Q: Which two sequences are we discussing? The target is a tRNA/rRNA methyltransferase SpoU type domain-containing protein from Bacillota, possibly one domain of it.
Target: MNLESFEKYNSQLPYSYAFGAFVTIELLKNRPQDVLCVFIDKKFQNQEVLNSILSFCKNEKIPVKWDQKTINKIRAKENCLIIGVFLKKIYPVDGKRQVLLKNIQDEGTLGTIIRSIRGFEFNQLVLIDPKIDLFHPQVIRASMGSFFSVSISIYPSLNAYKQDFNNQPIYFCHKNGLLSLNQMEKDLTPLSLYFNENSFNENKNSIQINDQCSLENNINIVLFHFYSS
The binder is an 81-residue helical minibinder.
Starting binder: MLDAEEVKSLFEIFIEEYGDDEDAIISVLNPIFYKMIKHGPSEEAYEELREFLKNNPNLVKKLLEKFPDERIRELIKELLE

Predicted complex (target, then binder):
Amino acid sequence: MNLESFEKYNSQLPYSYAFGAFVTIELLKNRPQDVLCVFIDKKFQNQEVLNSILSFCKNEKIPVKWDQKTINKIRAKENCLIIGVFLKKIYPVDGKRQVLLKNIQDEGTLGTIIRSIRGFEFNQLVLIDPKIDLFHPQVIRASMGSFFSVSISIYPSLNAYKQDFNNQPIYFCHKNGLLSLNQMEKDLTPLSLYFNENSFNENKNSIQINDQCSLENNINIVLFHFYSS
Amino acid sequence: MLDAEEVKSLFEIFIEEYGDDEDAIISVLNPIFYKMIKHGPSEEAYEELREFLKNNPNLVKKLLEKFPDERIRELIKELLE
């Protein structure tokens, strides 16, 4: 797709933005085939990073654009000096260890959870009936580019997910869970870990977590348990 | 694989772009701490992290408030000794 003009982000666009050099480098390293172009503000001063981006874009035949009018139109903040433009594409989950999320209300929270999933090498995320835009630039920024390293599927319901993953055991993490995490085998596979930002109860295959901790903190604790095998 | 100069430059860019966002920095540090608990730190990583934490005491306080895992608290205490 070769676009002649780019718009301020909205959810209907076929593309999104990686705002910043850090996330743009992650985009280039992990999904260069999805990159439409890279915008560079001439004020960008870090020559090592600039040369790395330019060399990568040359090798991958990715257009580099310096058009100040377009940069000013599309950037979210004036101090954003590098913008990676990428085509929206779903990379569906296919791994044996997955994280399932429901009722995430905010792009920042989704992004930081994606960062944690990458950090503990699960790399497989399922969103159940999501109400937020997965491709919003704030998700990309909050993930610090881990978005580009994590496979993400969207399902309209848990039952729809189960139709594709009928041999995948699901463990429901909530405060009234019946299983203690420290009693679970660390090398358990296949495994899907279900988290919900809203309160819920499920008695079968339920893992107790601490309701005095944030969702993110509970995710980190649970993922670390299974990572430490 | 990034060479040492590229890694240093990426860290500088990260601080420039995220340095006023303590929640983002904590989000990066948390998996690193857990990996250090599992694998033990390299001597170089240990010293660099110690220096960073010593220079950012308000960040340490916020980290311990946000992530109250006792294993993380013990690692941080050991790093700051």
Where does it sit?

A: It covers a mostly helical surface. Binder helix 1 lies along the target's Ala21 and Phe22. Helix 2 runs past the target's Phe120, Phe224 and Tyr227, and the loop between helices 4 and 5 sits by the target's Asn217. Both structures and outcomes here are computed; nothing has been measured, and whether any design really binds is unknown.

Q: The first design combines S9H, L10W and K38N. Ser9 and Leu10 are on helix 1, Lys38 near the end of helix 2. How does it fare?

A: It is predicted to be harmful, so the parent sequence stays. Lys38 packs on the target's Phe224, Tyr227 and Ser228, and its side chain hydrogen-bonds to the backbone of Tyr227. Asn38 keeps only Phe224. His9 and Trp10 do gain packing, on the target's Glu48 and Phe22. The shorter Asn38 may not reach far enough, but the swaps aren't separated.

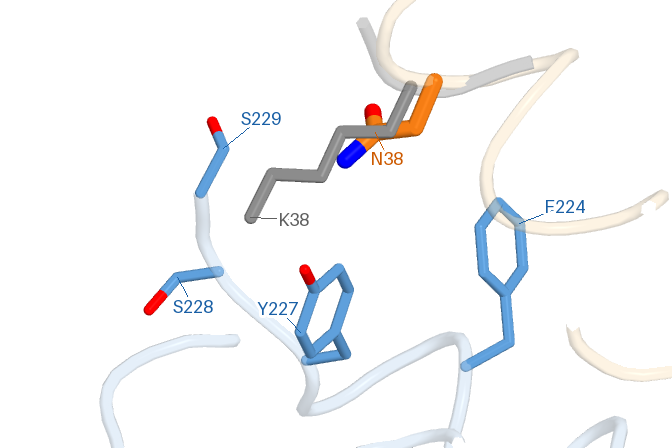
K38N with the target's Phe224, Tyr227, Ser228 and Ser229; the old side chain is gray, the new one orange and the target blue. These views use one predicted model apiece and draw its polar contacts as dashes; some don't hold up in repeat predictions, and the text doesn't count them.

Q: Next, L2F, E5A and H39R: the N-terminal loop, helix 1 and the end of helix 2.

A: Together they look harmless, and the parent sequence is kept. Phe2 packs on the target's Ile25, Lys29 and Ser52, where Leu2 had no steady contact. Ala5 removes a negative charge close to the target's Glu48. Arg39 keeps the hydrogen bond His39 makes to the target's Tyr227, perhaps because both side chains are polar.

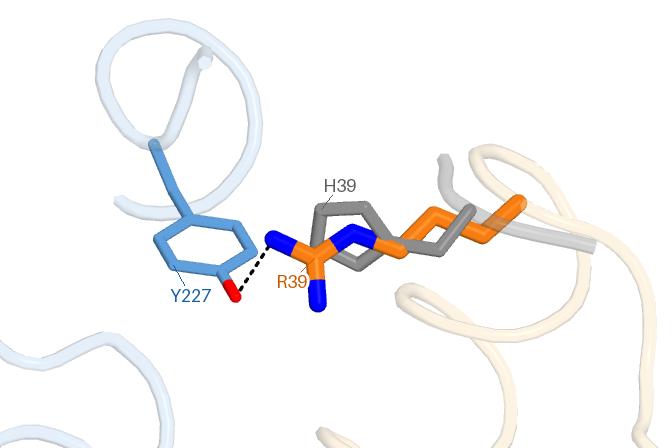
H39R beside the target's Tyr227.

Q: Now A24I plus V28A, both on helix 2. One side chain grows, the other shrinks.

A: This pair is expected to enhance affinity by a large margin, and both swaps join the parent sequence. Ala24 hardly meets the target's Met144, while Ile24 packs on both Ala142 and Met144. Ala28 still packs on Met144, as Val28 did. A likely reason is that the larger nonpolar side chain at 24 covers more of this greasy patch, though the pair is tested only together.

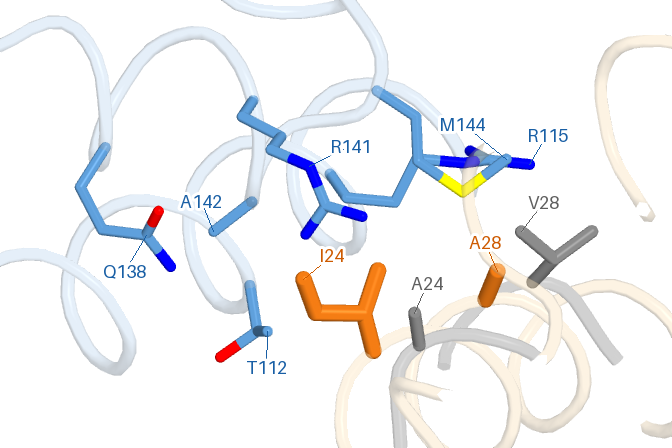
A24I and V28A near the target's Thr112, Arg115, Gln138, Arg141, Ala142 and Met144.

Q: What about F67R, in the loop between helices 4 and 5?

A: It is predicted to be strongly harmful, and Phe67 stays. Phe67 packs on the target's Glu216 and Asn217; the model cannot place Arg67 reliably. A positive charge near Glu216 might sound attractive, so the loss of the aromatic ring's nonpolar surface is the likelier problem.

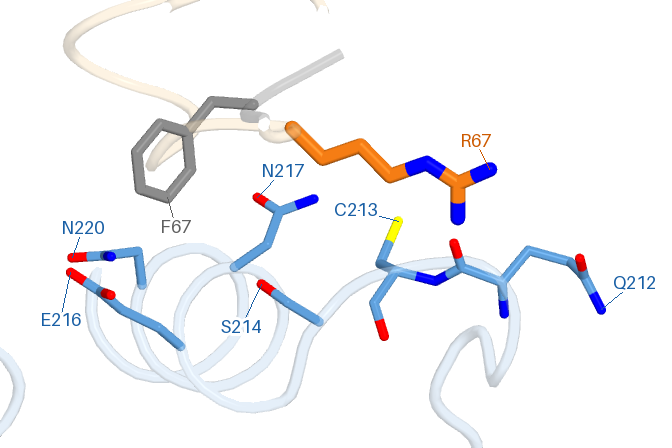
F67R, laid onto the earlier design's pose, with the target's Gln212, Cys213, Ser214, Glu216, Asn217 and Asn220.

Q: M1A, E5G and N30Q come next: the N-terminus, helix 1 and the middle of helix 2.

A: The set is predicted to be harmless, leaving the parent sequence as it was. Gln30 hydrogen-bonds to the target's Asn217 and Asn220, whereas Asn30 only grazes Asn220. Against that, Met1 gives up its packing on the target's Lys29, Glu5 most of its contact with Glu48, and the unchanged Lys66 its salt bridge with Glu216. Gains and losses may simply offset each other.

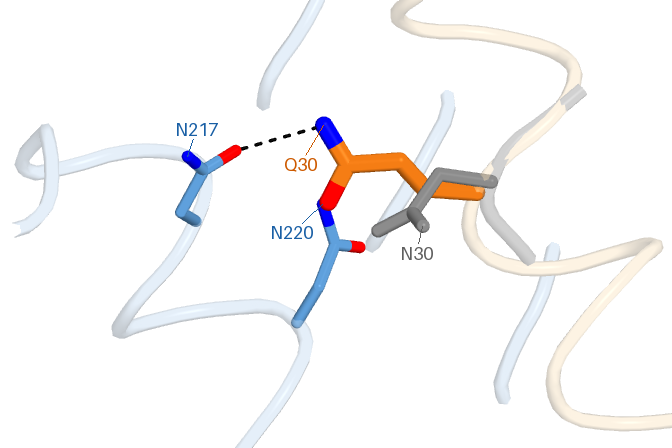
N30Q with the target's Asn217 and Asn220.

Q: E6D, E17D and K38G: two shortened acids on helix 1, and a side chain removed from helix 2.

A: Affinity is expected to fall sharply, so none of these is carried forward. Asp17 keeps every listed contact of Glu17: packing on the target's Gly20 and Ala21, side-chain hydrogen bonds to the backbone of Ala21 and Phe22, and a bond from its own backbone to Arg141. Asp6 merely leaves the neighborhood of the target's Glu48. Gly38, though, loses Tyr227 and most of Phe224. Having no side chain to reach them, it is the main suspect, but not a proven one.

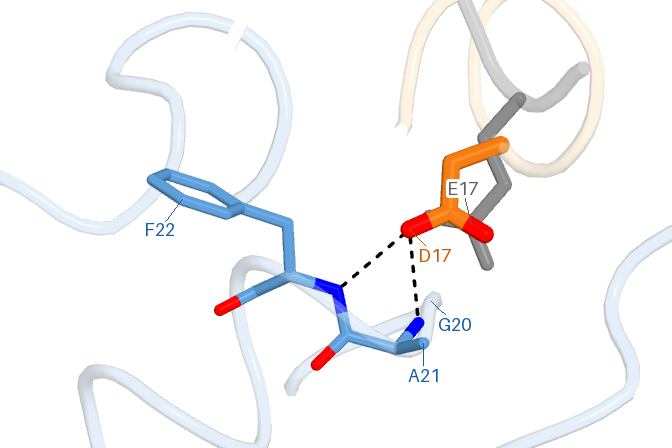
E17D with the target's Gly20, Ala21 and Phe22.

Q: K35E with F67L. Lys35 is on helix 2, and Phe67 is the loop residue from before.

A: Strongly harmful, by prediction; the parent sequence stands. Lys35 forms a salt bridge with the target's Glu121, hydrogen-bonds to the backbone of Gly119 and packs on Tyr227. Glu35 keeps only a hydrogen bond to Tyr227, and Leu67 just grazes Asn217. Placing a negative charge near Glu121 probably hurts, but the share due to Leu67 is unknown.

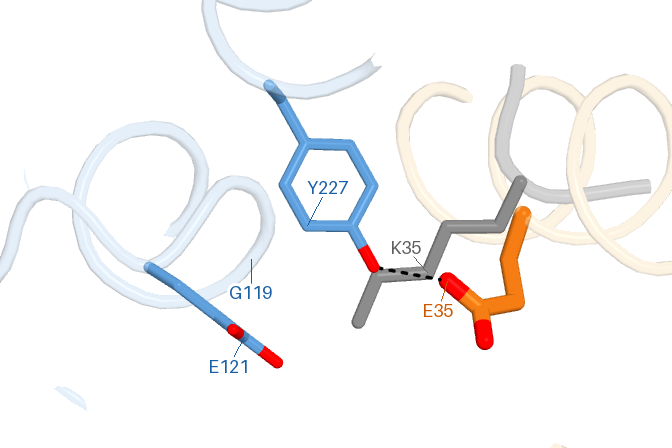
K35E with the target's Gly119, Glu121 and Tyr227.

Q: Then L10S, E17D and P31N: two positions on helix 1 and one in the middle of helix 2.

A: This trio is predicted to be harmless, and the parent sequence remains. Asp17 again reproduces the contacts of Glu17. Ser10 touches the target's Phe22 only lightly, but Leu10 was never more than a light contact. Asn31 hydrogen-bonds to the target's Ser116 while giving up Pro31's packing on Gly119 and Phe120. That new polar contact may make up for the lost nonpolar one.

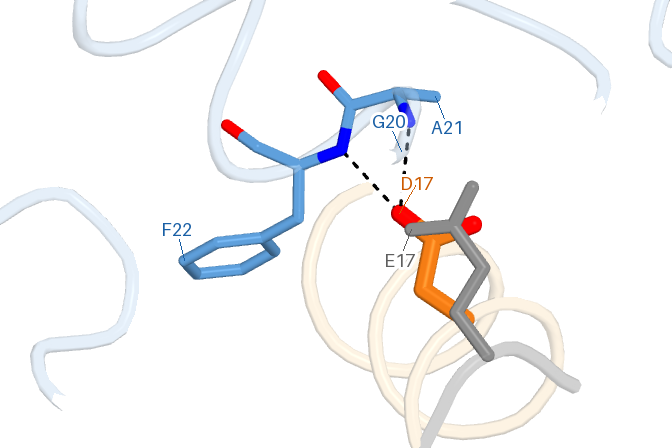
E17D, in this second combination, with the target's Gly20, Ala21 and Phe22.

Q: E17F, alone. The acid on helix 1 becomes a large aromatic.

A: It is expected to reduce affinity severely, so Glu17 is retained. The glutamate's side chain hydrogen-bonds to the backbone of the target's Ala21 and Phe22. Phe17 has no reliable placement in the model. Its side chain cannot form those hydrogen bonds and is bulkier, which probably explains the loss.

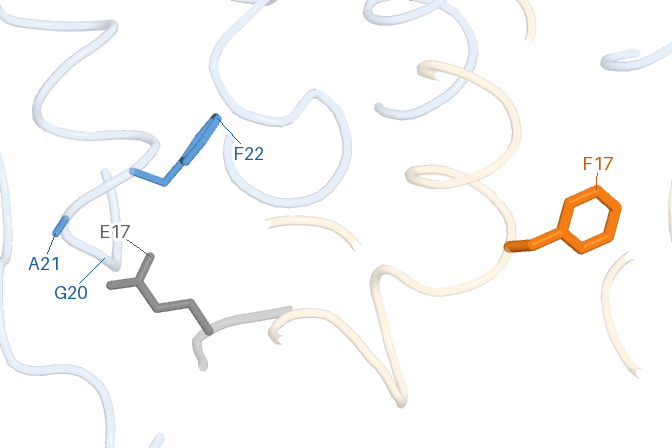
E17F, laid onto the earlier design's pose, with the target's Gly20, Ala21 and Phe22.

Q: N30V, also alone, in the middle of helix 2.

A: Harmless, the predictions say, and Asn30 is kept. Val30 packs on the target's Asn220, which Asn30 only grazes, yet nothing is gained overall. A nonpolar side chain against a polar asparagine may be worth little.

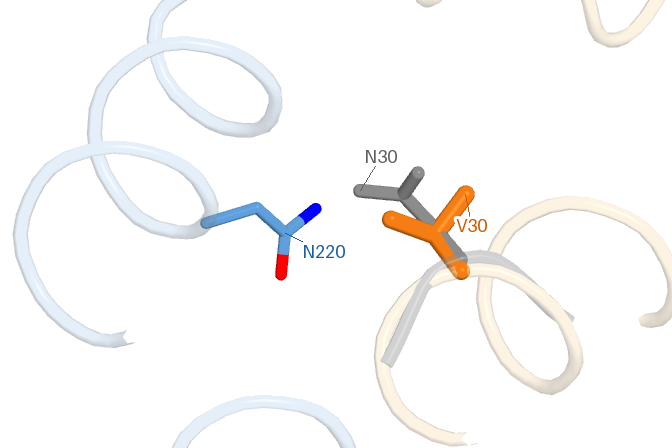
N30V beside the target's Asn220.

Q: I32N, P68S and R71K: helix 2, the loop before helix 5, and helix 5 itself.

A: The combination is predicted to be strongly harmful, and the parent sequence is unchanged. Asn32 and Ser68 make only slight contacts, much like the residues they replace. Arg71 packs on the target's Phe224, but Lys71 touches nothing steadily. Both carry a positive charge, so arginine's larger, flatter end group may be what matters. The other swaps could still contribute.

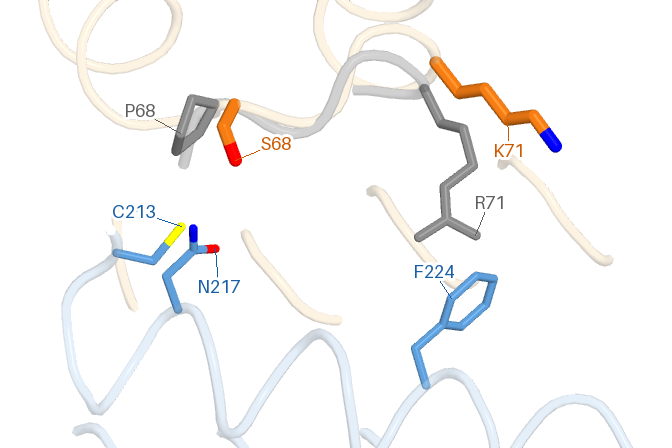
P68S and R71K with the target's Cys213, Asn217 and Phe224.

Q: P31V, by itself. This is the helix 2 position that was tried as asparagine.

A: This one is predicted to be helpful, and Val31 enters the parent sequence. Valine packs on the target's Ser116, Gly119 and Phe120, exactly as proline did, so its own contacts don't explain the gain. One possible reason lies within the binder: proline cannot supply the usual backbone hydrogen bond inside a helix, and valine can.

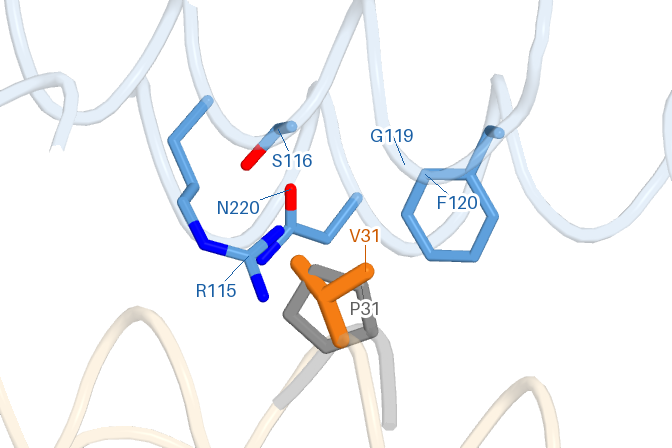
P31V with the target's Arg115, Ser116, Gly119, Phe120 and Asn220.

Q: I32D, Y34M and P68S: two on helix 2, one in the loop before helix 5.

A: Affinity is expected to drop, so the parent sequence holds. Asp32 gains a salt bridge with the target's Arg115, and Met34 still packs on Phe120 and Phe224, adding Asn220. Ser68 stays marginal. Elsewhere, Phe67 loses the target's Glu216 and Arg71 loses Phe224. The contacts at the swapped positions don't account for the result; loss of the aromatic ring at 34 is only a possibility.

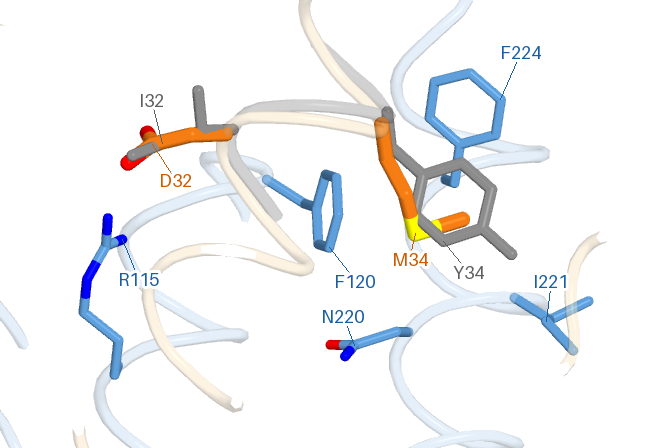
I32D and Y34M with the target's Arg115, Phe120, Asn220, Ile221 and Phe224.

Q: E5L plus F14Y, both on helix 1.

A: Predicted to be harmless; neither is carried forward. Position 5 has no steady target contact before or after. Phe14 packs on the target's Met144, and Tyr14 does not. Phe14's contact may therefore matter little, although Lys66 also regains its salt bridge with the target's Glu216 here.

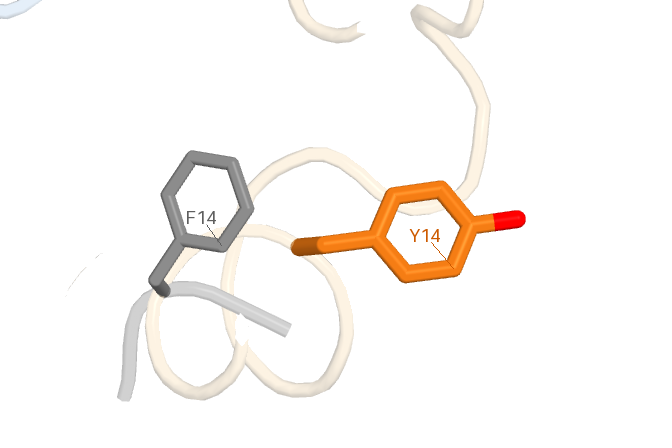
F14Y, with the old binder laid onto the new pose and no target residue close enough to be drawn.

Q: I13V, E17F and H39W. The first two are on helix 1, the last near the end of helix 2.

A: A strongly harmful set, according to the predictions, and the parent sequence survives. None of the new side chains can be placed reliably, so the packing of Ile13 on the target's Phe22, the hydrogen bonds of Glu17 and the contacts of His39 with Tyr227 all become uncertain. E17F was strongly harmful alone, and its lost hydrogen bonds probably weigh here too. What Val13 and Trp39 add cannot be told.

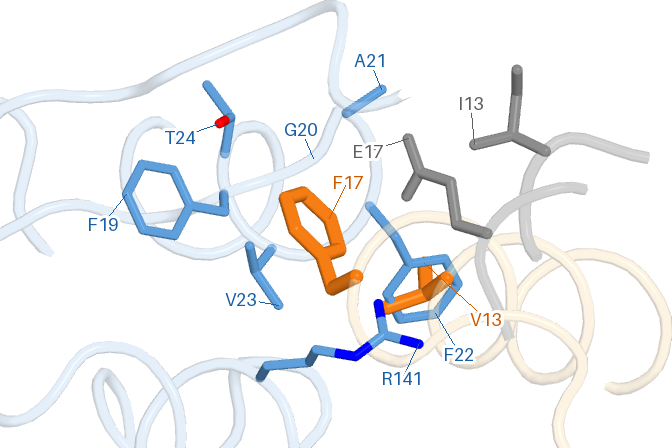
I13V and E17F, laid onto the earlier design's pose, with the target's Phe19, Gly20, Ala21, Phe22, Val23, Thr24 and Arg141.

Q: E12R with F14A, again on helix 1.

A: No real change is expected: harmless, with the parent sequence kept. Arg12, like Glu12, has no steady target contact. Ala14 gives up the target's Met144 but packs on Phe22. Being small and nonpolar, alanine may settle there without cost.

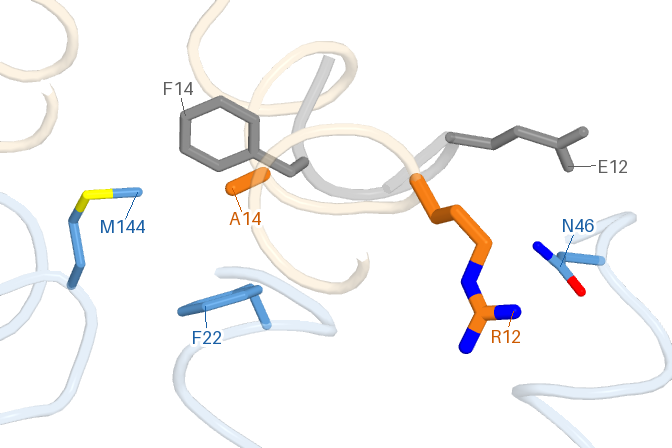
E12R and F14A with the target's Phe22, Asn46 and Met144.

Q: I13Q, H39K and P68V: helix 1, the end of helix 2, and the loop before helix 5.

A: Together they are expected to enhance affinity, and all join the parent sequence. Lys39 keeps the hydrogen bond and packing with the target's Tyr227 and adds a salt bridge with Glu121. Gln13 packs on Met144 as well as Phe22, while Val68 remains a light contact. Lys39's positive charge opposite Glu121 is a plausible source of the gain, but the swaps aren't separated.

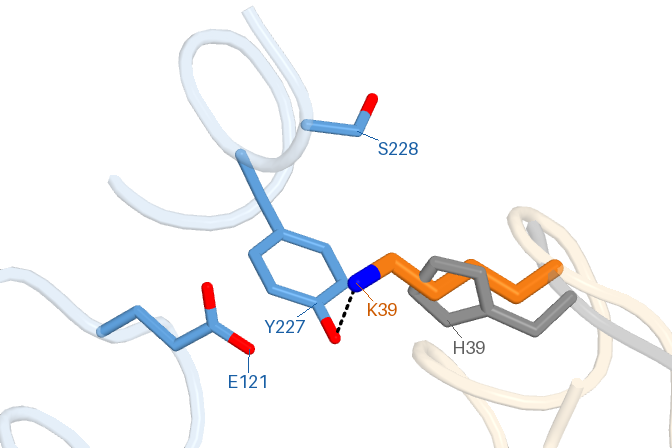
H39K with the target's Glu121, Tyr227 and Ser228.

Q: Y18W, alone, in the loop between helices 1 and 2.

A: It is predicted to be strongly harmful, so Tyr18 remains. Tyr18's side chain hydrogen-bonds to the backbone of the target's Arg141 and packs on Arg141 and Met144. Trp18 keeps that packing and adds Phe22 and Val23, but loses the hydrogen bond. That loss, or tryptophan's extra bulk, may outweigh the wider contact.

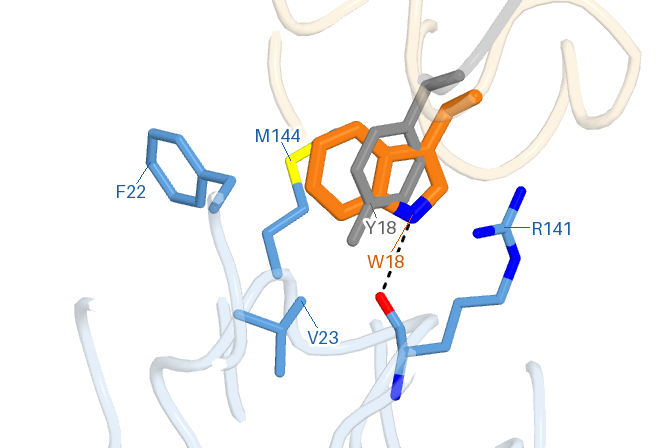
Y18W with the target's Phe22, Val23, Arg141 and Met144.

Q: Which sequence is best overall?

A: The parent sequence carrying I13Q, A24I, V28A, P31V, H39K and P68V, predicted to be far better than the start.
Final binder: MLDAEEVKSLFEQFIEEYGDDEDIIISALNVIFYKMIKKGPSEEAYEELREFLKNNPNLVKKLLEKFVDERIRELIKELLE

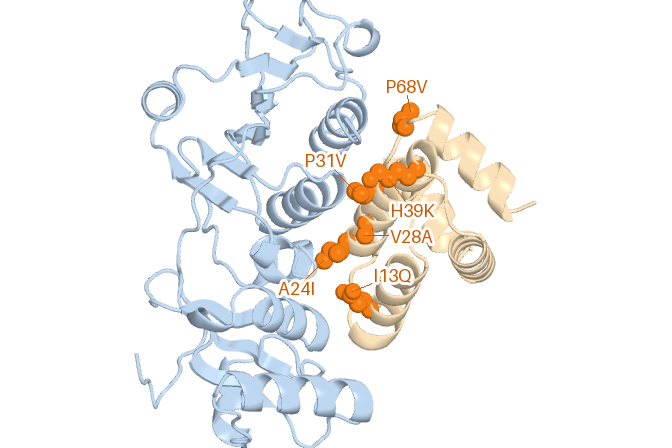
The whole final complex, target pale blue and binder pale orange, with side chains that differ from the start as orange spheres.

Q: So what does this target want from a binder?

A: On helix 1, the predictions favor an acid at 17 that can hydrogen-bond to the backbone of the target's Ala21 and Phe22. Aspartate keeps those contacts and sat in a harmless set; phenylalanine is to be avoided. Tyrosine is favored at 18, and tryptophan is not. Positions 5 and 14 look forgiving.

On helix 2, the best-scoring choices are isoleucine at 24, with alanine at 28, near the target's Met144, and valine at 31 beside Phe120. Only valine's benefit was isolated. Near the target's Glu121 and Tyr227, lysine suits 35, 38 and 39. Glutamate at 35, and asparagine or glycine at 38, appeared only in harmful sets. Position 30 tolerates asparagine, glutamine or valine.

At 67, the predictions favor phenylalanine: arginine alone was strongly harmful, and leucine appeared in a harmful pair. Arginine at 71 is a sensible choice against the target's Phe224, with more doubt, since that contact also vanished in a harmless design. The broader lesson is to match charge around Glu121, keep the hydrogen bonds to the target's backbone, and not assume that more packing means a better predicted binder.